Side-chain replacements in an antibody Fv against a Pleosporineae DUF6590 domain-containing protein

Target sequence: MARIFMTPWTEPGGSSGDPFTKTARFVVVKPGHSFSVCLRISTYSGQATTKPGVAAHQHAAIILQGSQVVLHEKGERLSKQPIEIKVEEADIDVSAMSRINFAKPYTVEHNVKVRRIGRVVGDSVKRLERYFAESLGFTKLPSESP

Starting Fv: VH: EVQLQQSGPELVQPGASVKISCKTSGYTFTDIDIHWVKQSHGKSLEWIGGIDPYDSNASYKQSFKDKATLTVDKSSSTAYMELNSLTSEDSAVYYCATSGFDYWGQGTLVTVSA VL: DILLTQSPAILSVSPGERVSFSCRASQSVADELHWFQQRINGSPRLLIEFAKIRESGIPSRFSGSGSGTDFTLTINSVESEDIADYYCQQVNFKERTFGSGTKLEIK

Backbone model:
């Protein structure tokens, strides 16, 4: 199930400004027994993939089901098709600059407190699986059966 | 193993309604949309619509909005399509399929007699 | 509406021959195109997804290529079990559409 959730997330770096716990948004791509492998959704401070050091080809746009991709005005180009989602909780906004990074998976423990956002829907479920498999060097993810 | 088992063939009179079932197994029913496809004899496949079994939200091809109604029963992991006001043009084989179209039911023949 | 035109309508080949099926879209569908096989009295069977990714269990003699508007399904060496109708389908747009189909016959 490609569920979407958010959780408090402390960014490393300890800059001279106060580090703040920020809310991070994740999509589950591989559920497990005690943890899930997730991919992060970020706007990169509203810059999307035009932020220096961000590889646009590793990302897809996150869009609400039925809406269109909005590219960043500084010449953003995305090679992947968008990932459509439904937001299933009240008072959650999804920025048009939201991007999912297929190249940097995270493990999130099941005992971490999370707030549900919604889920990836429709044909985007297969697209999500395809792009994650490709980021790992596979054409398709191996079977879930051992 | 993912399986979609459809209800058996229907022979019906014009003007009647028919409800076709699609019972699923081998996966979590609410995780994947169910689509319905029409195939008239000797013709290509035509998408009718799809339903999200999590929240029962359905979408339809415009030409089927007044013809077909898609529903689900979560407790039996079964999707349904009801066709109303049948005419001879509705005689076809009807398929259910998972989103991604990697799994299909065996098809349900509907014959609308004159 | 996205029209998918398949050509030719009928392909007639001898066993062991290489055969190609054409699918042309009326506008770009990116790589969101799938290929299906349908044997007589059977359900459609997904062969190739996303223009070029072969489904699990599909023989390696099947391959797909193309992007945008022009797509090709190829059987490298046709076998008698390949007698079927073949359909392309686009899923780039909300209303999914299927091509008109190509019947494969073995001489």
């Amino acid at each position: 199930m490609a569920r979407i959730f958010m959780t408090p997330w402390t960014e490393p770096g300890g800059s001279s400004g106060d580090p703040f716990t920020k809310t991070a948004r994740f999509v589950v791509v591989k559920p497990g027994h005690s943890f899930s492998v997730c991919l992060r959704i970020s706007t990169y401070s509203g810059q999307a993939t035009t932020k220096p050091g961000v590889a646009a080809h590793q990302h897809a746009a996150i869009i609400l089901q039925g809406s269109q991709v909005v590219l960043h005005e500084k010449g953003e180009r995305l090679s992947k098709q968008p990932i459509e989602i439904k937001v299933e909780e009240a008072d959650i906004d999804v920025s048009a600059m939201s991007r999912i990074n297929f190249a940097k998976p995270y493990t999130v423990e099941h005992n971490v407190k999370v707030r549900r956002i919604g889920r990836v829907v429709g044909d985007s479920v297969k697209r999500l699986e395809r792009y994650f498999a490709e980021s790992l060097g596979f054409t398709k993810l191996p079977s879930e059966s051992p | 193993e993912v399986q979609l088992q459809q209800s058996g063939p229907e022979l019906v009179q014009p003007g009647a309604s028919v409800k076709i079932s699609c019972k699923t197994s081998g996966y979590t029913f609410t995780d994947i949309d169910i689509h319905w496809v029409k195939q008239s004899h000797g013709k290509s496949l035509e998408w009718i619509g799809g339903i999200d079994p999590y929240d029962s939200n359905a979408s339809y091809k415009q030409s089927f909005k007044d013809k077909a109604t898609l529903t689900v029963d979560k407790s039996s992991s079964t999707a349904y399509m009801e066709l109303n006001s049948l005419t001879s043009e509705d005689s076809a084989v009807y398929y259910c399929a998972t989103s991604g179209f990697d799994y299909w039911g065996q098809g349900t023949l509907v014959t609308v007699s004159a | 509406d996205i029209l998918l035109t398949q050509s030719p309508a009928i392909l007639s080949v001898s066993p062991g021959e290489r055969v190609s099926f054409s699918c042309r879209a009326s506008q770009s569908v990116a790589d969101e195109l799938h290929w299906f096989q349908q044997r007589i009295n059977g359900s459609p069977r997904l062969l190739i997804e996303f223009a070029k990714i072969r489904e699990s269990g599909i023989p390696s003699r099947f391959s797909g290529s193309g992007s945008g508007t022009d797509f090709t399904l190829t059987i490298n060496s046709v076998e008698s079990e390949d007698i079927a109708d073949y359909y392309c389908q686009q899923v780039n747009f909300k209303e999914r559409t299927f091509g008109s189909g190509t019947k494969l016959e073995i001489k």

The site on this DUF6590 domain-containing protein was rich in basic residues: Lys86 and Arg119 on strands, Lys126, Arg127 and Arg130 in a helical stretch, and Lys140 in a loop. The target's Gln81, Glu88 and Asp123 lay among them. VH CDR-H2 faced the strands, while CDR-H3 and VL met the helical stretch, with VL also reaching Lys140. Numbering is sequential along each chain and follows no antibody scheme. Nothing was assayed, so all structures and binding effects here are model predictions. Each variant was built on, and compared with, the best design up to that point, called the current lead.

The first variant, VH Asn57 to Asp in CDR-H2, was predicted to tighten the grip on the target. The asparagine had only grazed target Lys86, whereas the aspartate formed a salt bridge with it. The two side chains are nearly the same size, so the gain probably came from adding a negative charge beside a lysine with little change in shape. VH Asp57 was carried forward in the new lead.

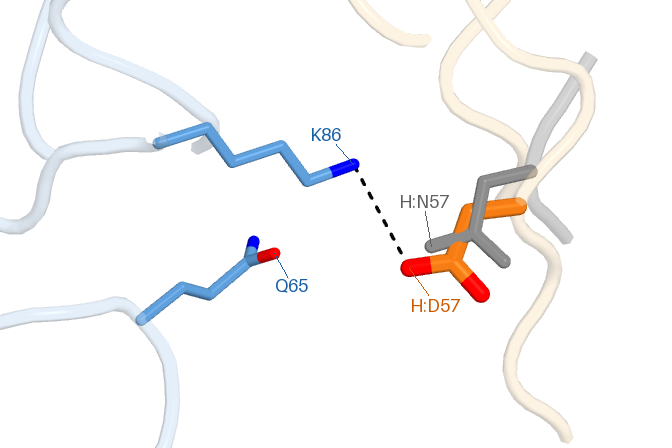
VH Asn57 to Asp, with the old side chain in gray, the new one in orange, and target Gln65 and Lys86 in blue. Here and below, any dashes link polar atoms that lie close in one sampled model; a bond that most other predictions lack is treated as absent in the text.

VL Asp31 to Gly, in CDR-L1, probably made a worse binder, according to the model. The aspartate had formed a salt bridge with target Arg130, and glycine made no lasting contact in its place. A hydrogen bond that the current lead made from VL Asn92 to target Gln81 also disappeared. Losing the charge pair was the simplest explanation, though glycine may also have made the loop more flexible. Asp31 stayed.

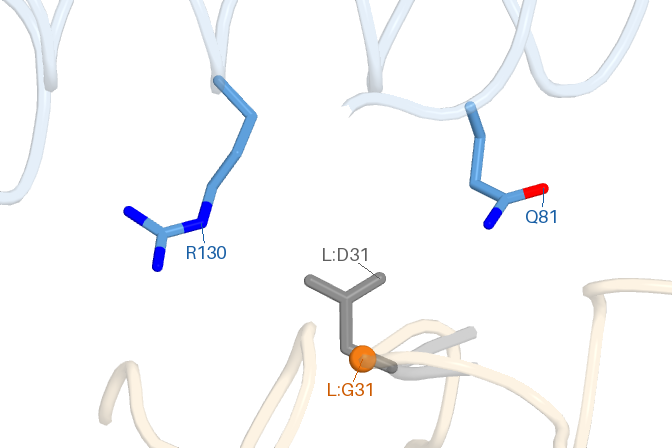
VL Asp31 to Gly, shown with target Gln81 and Arg130.

With VL Phe50 to Tyr in CDR-L2, the target was predicted to be engaged about as well as by the current lead. Phenylalanine had rested against target Lys126 and Arg130, whose long aliphatic stems offer a surface for a ring. Tyrosine kept only the Arg130 contact, and the bond from VL Asn92 to target Gln81 was lost. Either ring seemed adequate here, and the lead kept Phe50.

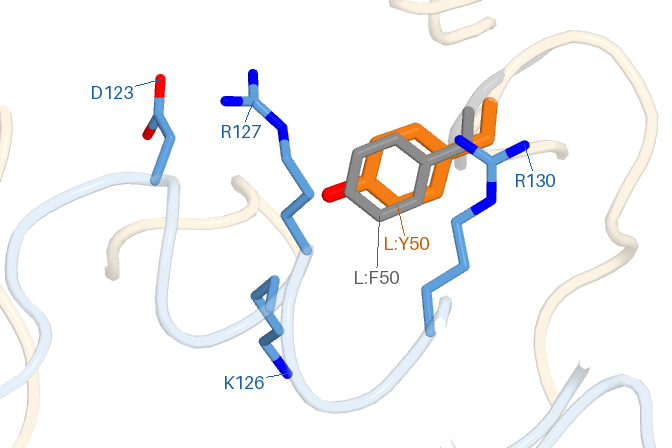
VL Phe50 to Tyr, shown with target Asp123, Lys126, Arg127 and Arg130.

The modelled grip of the VL Glu32 to His variant loosened sharply. This CDR-L1 glutamate had lain against target Gln81 and formed a salt bridge with target Arg127. With histidine, the model could not place the Fv reliably, so there were no new contacts to interpret. Histidine is mostly uncharged at neutral pH and presumably could not stand in for a carboxylate next to arginine. The replacement was dropped.

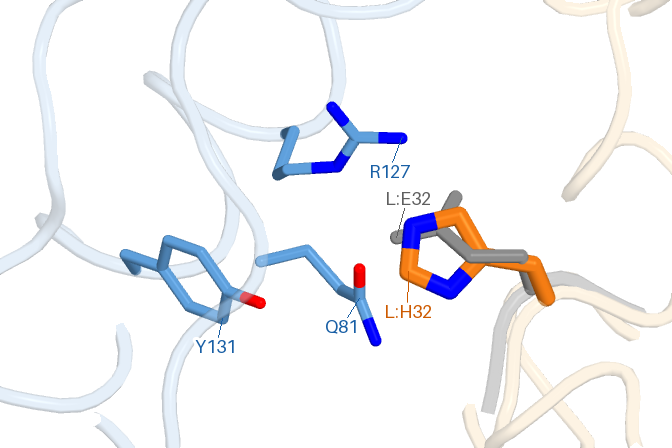
VL Glu32 to His, shown with target Gln81, Arg127 and Tyr131.

VL Ser56 to Trp, in CDR-L2, was computed to be a probably neutral change. Serine had just brushed target Lys140, and tryptophan packed against it. That lysine already had salt bridges from VL Glu49 and Glu55, so perhaps a ring alongside had little to add. More contact did not mean a better design in this case, and Ser56 remained.

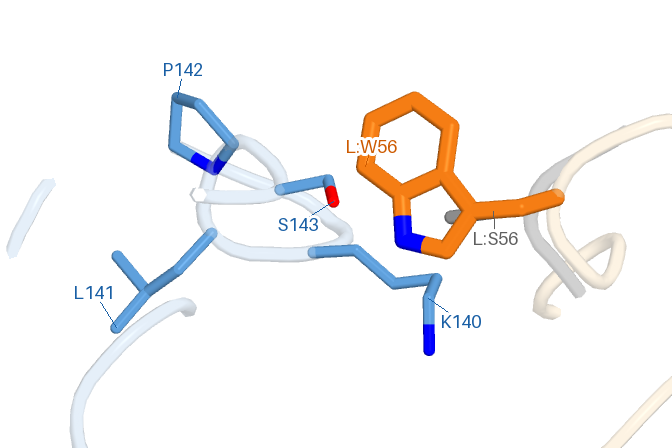
VL Ser56 to Trp, shown with target Lys140, Leu141, Pro142 and Ser143.

With VH Asp55 to Gln in place, predicted engagement was far worse than for the current lead. This CDR-H2 aspartate had paired with both Lys86 and Arg119 of the target, although it also sat close to the negative charge of target Glu88. The glutamine variant gave no dependable binding geometry. Any relief from repulsion was apparently outweighed by the loss of the salt bridges, and Asp55 was retained.

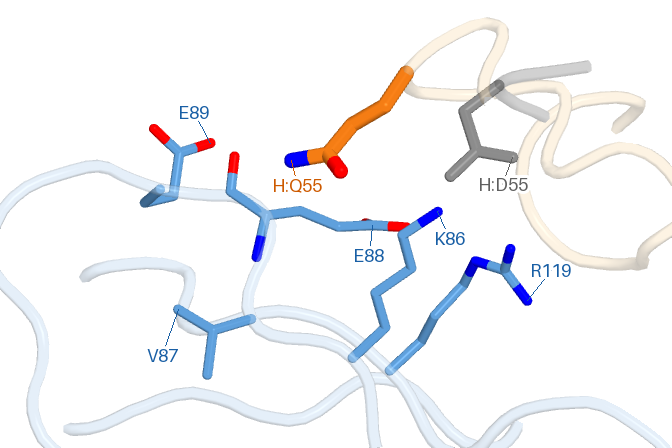
VH Asp55 to Gln, shown with target Lys86, Glu88 and Arg119.

VH Asp52 to Tyr, in the same loop, greatly loosened the predicted grip. Asp52 had likewise bridged target Lys86 and Arg119, and with tyrosine the placement of the Fv became uncertain. The replacement removed a charge and introduced a bulky ring at once, so this variant alone could not separate the two effects. The lead was unchanged.

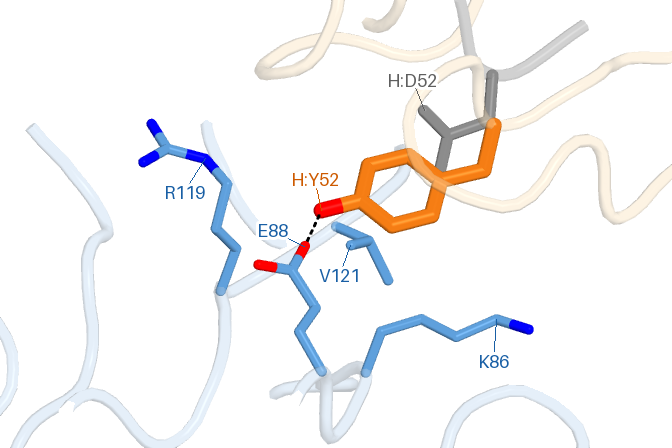
VH Asp52 to Tyr, shown with target Lys86, Glu88, Arg119 and Val121.

The model rated VH Tyr54 to Glu, also in CDR-H2, as probably neutral. Tyrosine had packed against target Glu88 and Arg119 and hydrogen-bonded to target Arg116. Glutamate kept only the Arg119 packing and brought a like charge near Glu88. Elsewhere, VH Asp31 gained a salt bridge with target Arg3, while VL Asn92 lost its bond to target Gln81. The gains and losses may have roughly cancelled, and Tyr54 stayed.

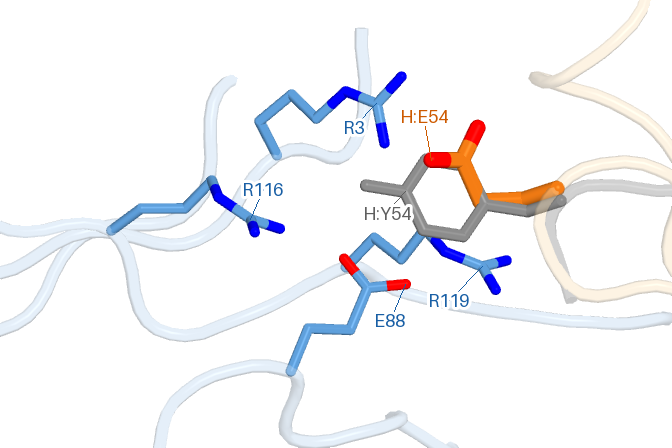
VH Tyr54 to Glu, shown with target Arg3, Glu88, Arg116 and Arg119.

With VH Asp33 to Gln in CDR-H1, the target was expected to be engaged less well than by the current lead. Aspartate had made only glancing contact with target Gly122, and glutamine did no more than skim target Gln65, Val121 and Gly122. Those contacts explained little, but hydrogen bonds were lost elsewhere, from VH Tyr54 to target Arg116 and from VL Asn92 to target Gln81. The longer side chain may have shifted the fit, or the acid may have helped at a distance against this basic surface. The variant was set aside.

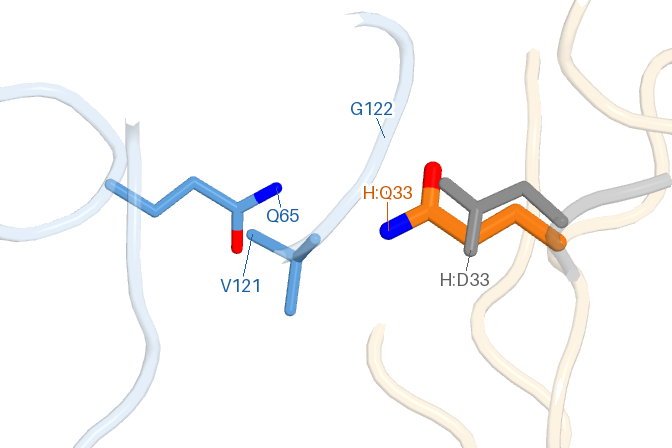
VH Asp33 to Gln, shown with target Gln65, Val121 and Gly122.

The computed grip of the VL Asp31 to Trp variant was much looser. Tryptophan found packing against target Tyr131 and Pro142 but gave up the salt bridge to target Arg130. VL Glu49 and Glu55 also lost their bridges to target Lys140, and VL Asn92 its bond to target Gln81. Both glycine and tryptophan removed the charge here, so the heavier penalty plausibly came from the large ring disturbing the neighboring VL contacts. Asp31 was again kept.

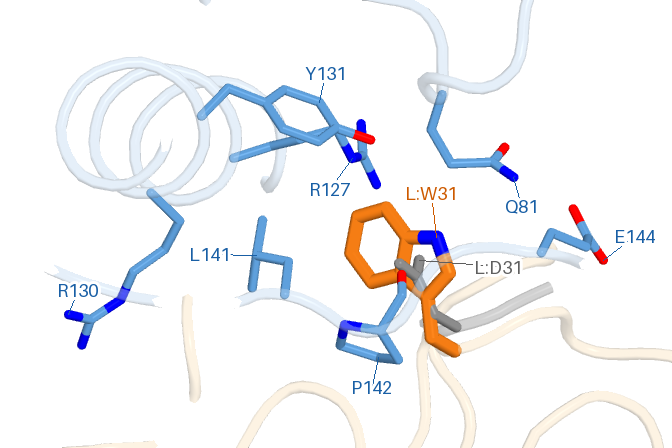
VL Asp31 to Trp, shown with target residues including Gln81, Arg130, Tyr131 and Pro142.

VL Arg96 to Lys, in CDR-L3, came out of the model as probably a better binder. Both side chains formed a salt bridge with target Asp123, and the hydrogen bond from VH Ser99 to that aspartate was actually lost, so the contacts did not explain the gain. The smaller charged group of lysine may simply have fitted more easily. This variant became the current lead, carrying VH Asp57 and VL Lys96.

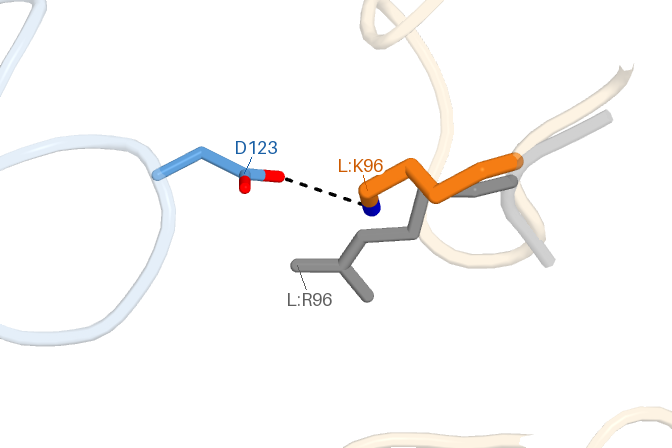
VL Arg96 to Lys, shown with target Asp123.

With VL Asn92 to Leu, also in CDR-L3, the target was predicted to be engaged better than by the current lead. The hydrogen bond from asparagine to target Gln81 gave way to leucine packing against the same residue. That bond had vanished in several earlier variants, including neutral ones, which suggested it was worth little. Surface hydrogen bonds compete with water, and nonpolar contact may have been the better trade. Leu92 joined the lead.

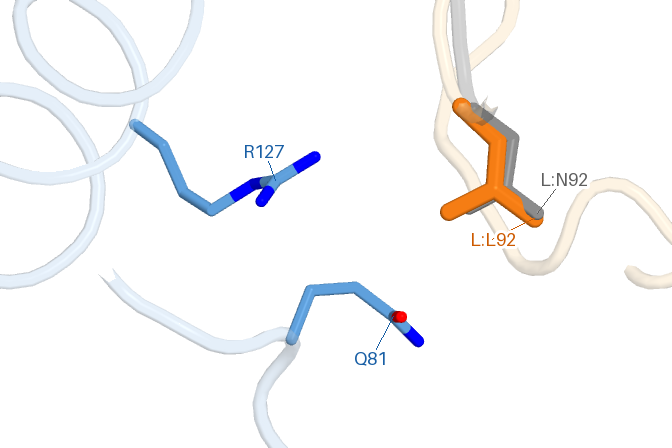
VL Asn92 to Leu, shown with target Gln81 and Arg127.

VH Ser99 to His, in CDR-H3, loosened the modelled grip. In the current lead, serine only lightly touched target Gly122, Asp123 and Lys126. Histidine packed against all of them and hydrogen-bonded to the Gly122 backbone, so the contacts alone did not account for the result. One possibility was that the ring crowded Asp123 and Lys126, the salt-bridge partners of VL Lys96 and VH Asp102, or shielded them from water at a cost. Ser99 stayed.

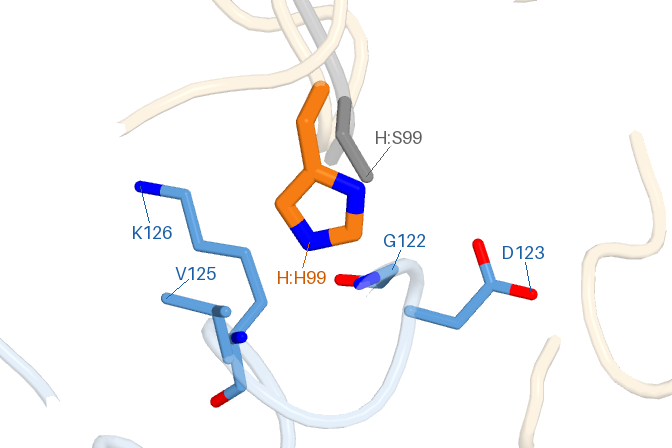
VH Ser99 to His, shown with target Gly122, Asp123, Val125 and Lys126.

VH Asp52 to Ser was predicted to give what was probably a far worse binder. The salt bridges to target Lys86 and Arg119 were reduced to a faint contact with Arg119. Since small serine and bulky tyrosine both fared very poorly at this position, the missing carboxylate was the likeliest common cause. The lead kept Asp52.

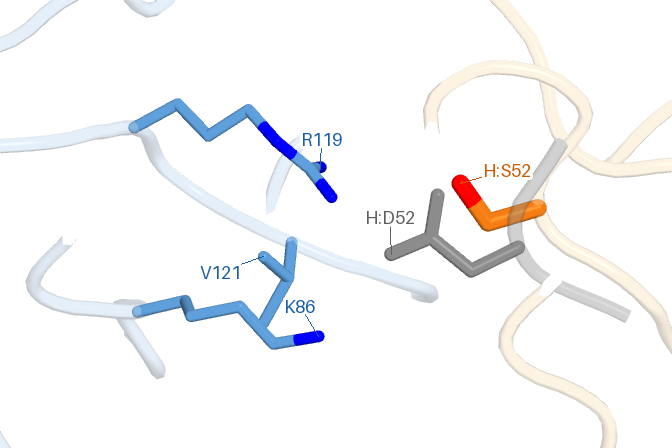
VH Asp52 to Ser, shown with target Lys86, Arg119 and Val121.

With VL Glu55 to Asp in CDR-L2, computed engagement was about equal to that of the current lead. The shorter acid preserved the salt bridge to target Lys140, perhaps because a flexible lysine on a loop could make up the difference in reach. Glu55 was left in place.

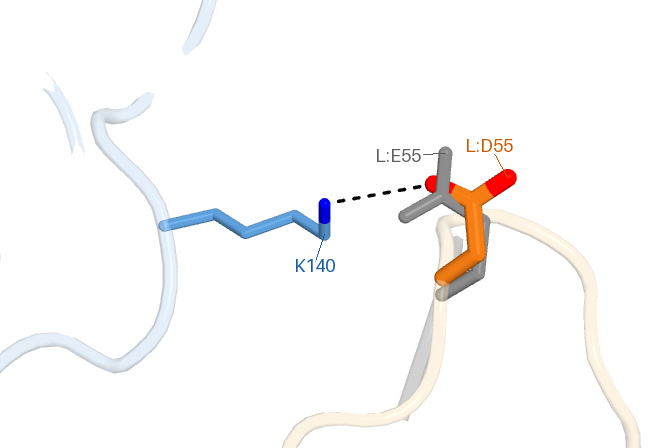
VL Glu55 to Asp, shown with target Lys140.

The best design overall combined VH Asn57 to Asp, VL Arg96 to Lys and VL Asn92 to Leu. It was predicted to bind far better than the starting Fv, and its interface was modelled with confidence.

Final Fv: VH: EVQLQQSGPELVQPGASVKISCKTSGYTFTDIDIHWVKQSHGKSLEWIGGIDPYDSDASYKQSFKDKATLTVDKSSSTAYMELNSLTSEDSAVYYCATSGFDYWGQGTLVTVSA VL: DILLTQSPAILSVSPGERVSFSCRASQSVADELHWFQQRINGSPRLLIEFAKIRESGIPSRFSGSGSGTDFTLTINSVESEDIADYYCQQVLFKEKTFGSGTKLEIK

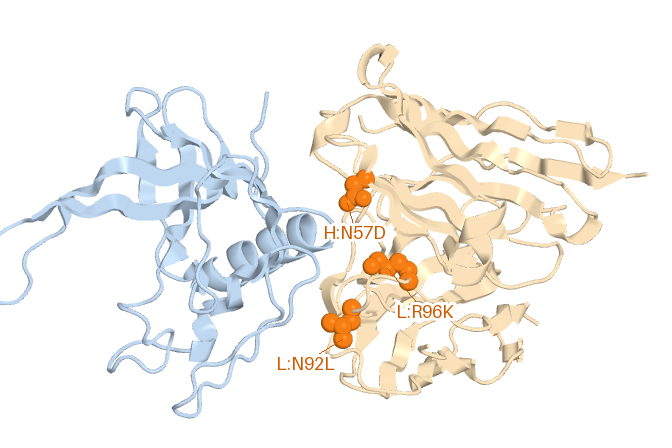
The whole final complex, with the target in pale blue, the Fv in pale orange, and side chains that differ from the start as orange spheres.

Taken together, the predictions favored a largely acidic binding surface. Its core was VH Asp52 and Asp55 against target Lys86 and Arg119, reinforced by VH Asp57 at Lys86, along with VL Glu32 against target Arg127 and VL Asp31 against target Arg130. VH Asp102 paired with target Lys126 and VL Glu49 with target Lys140, though neither was varied, and either acid served at VL position 55. Opposite target Asp123, lysine was preferred to arginine at VL position 96. For packing, the model favored leucine at VL position 92 against target Gln81 and accepted phenylalanine or tyrosine at VL position 50.

The main thing the predictions argued against was trading the core acids for uncharged residues, whether small or large. They also favored keeping VH Asp33 despite its slight contact, and serine over the bulkier histidine at VH position 99. Extra aromatic bulk brought no predicted benefit at VL position 56 and was a costly substitute for charge at VL position 31.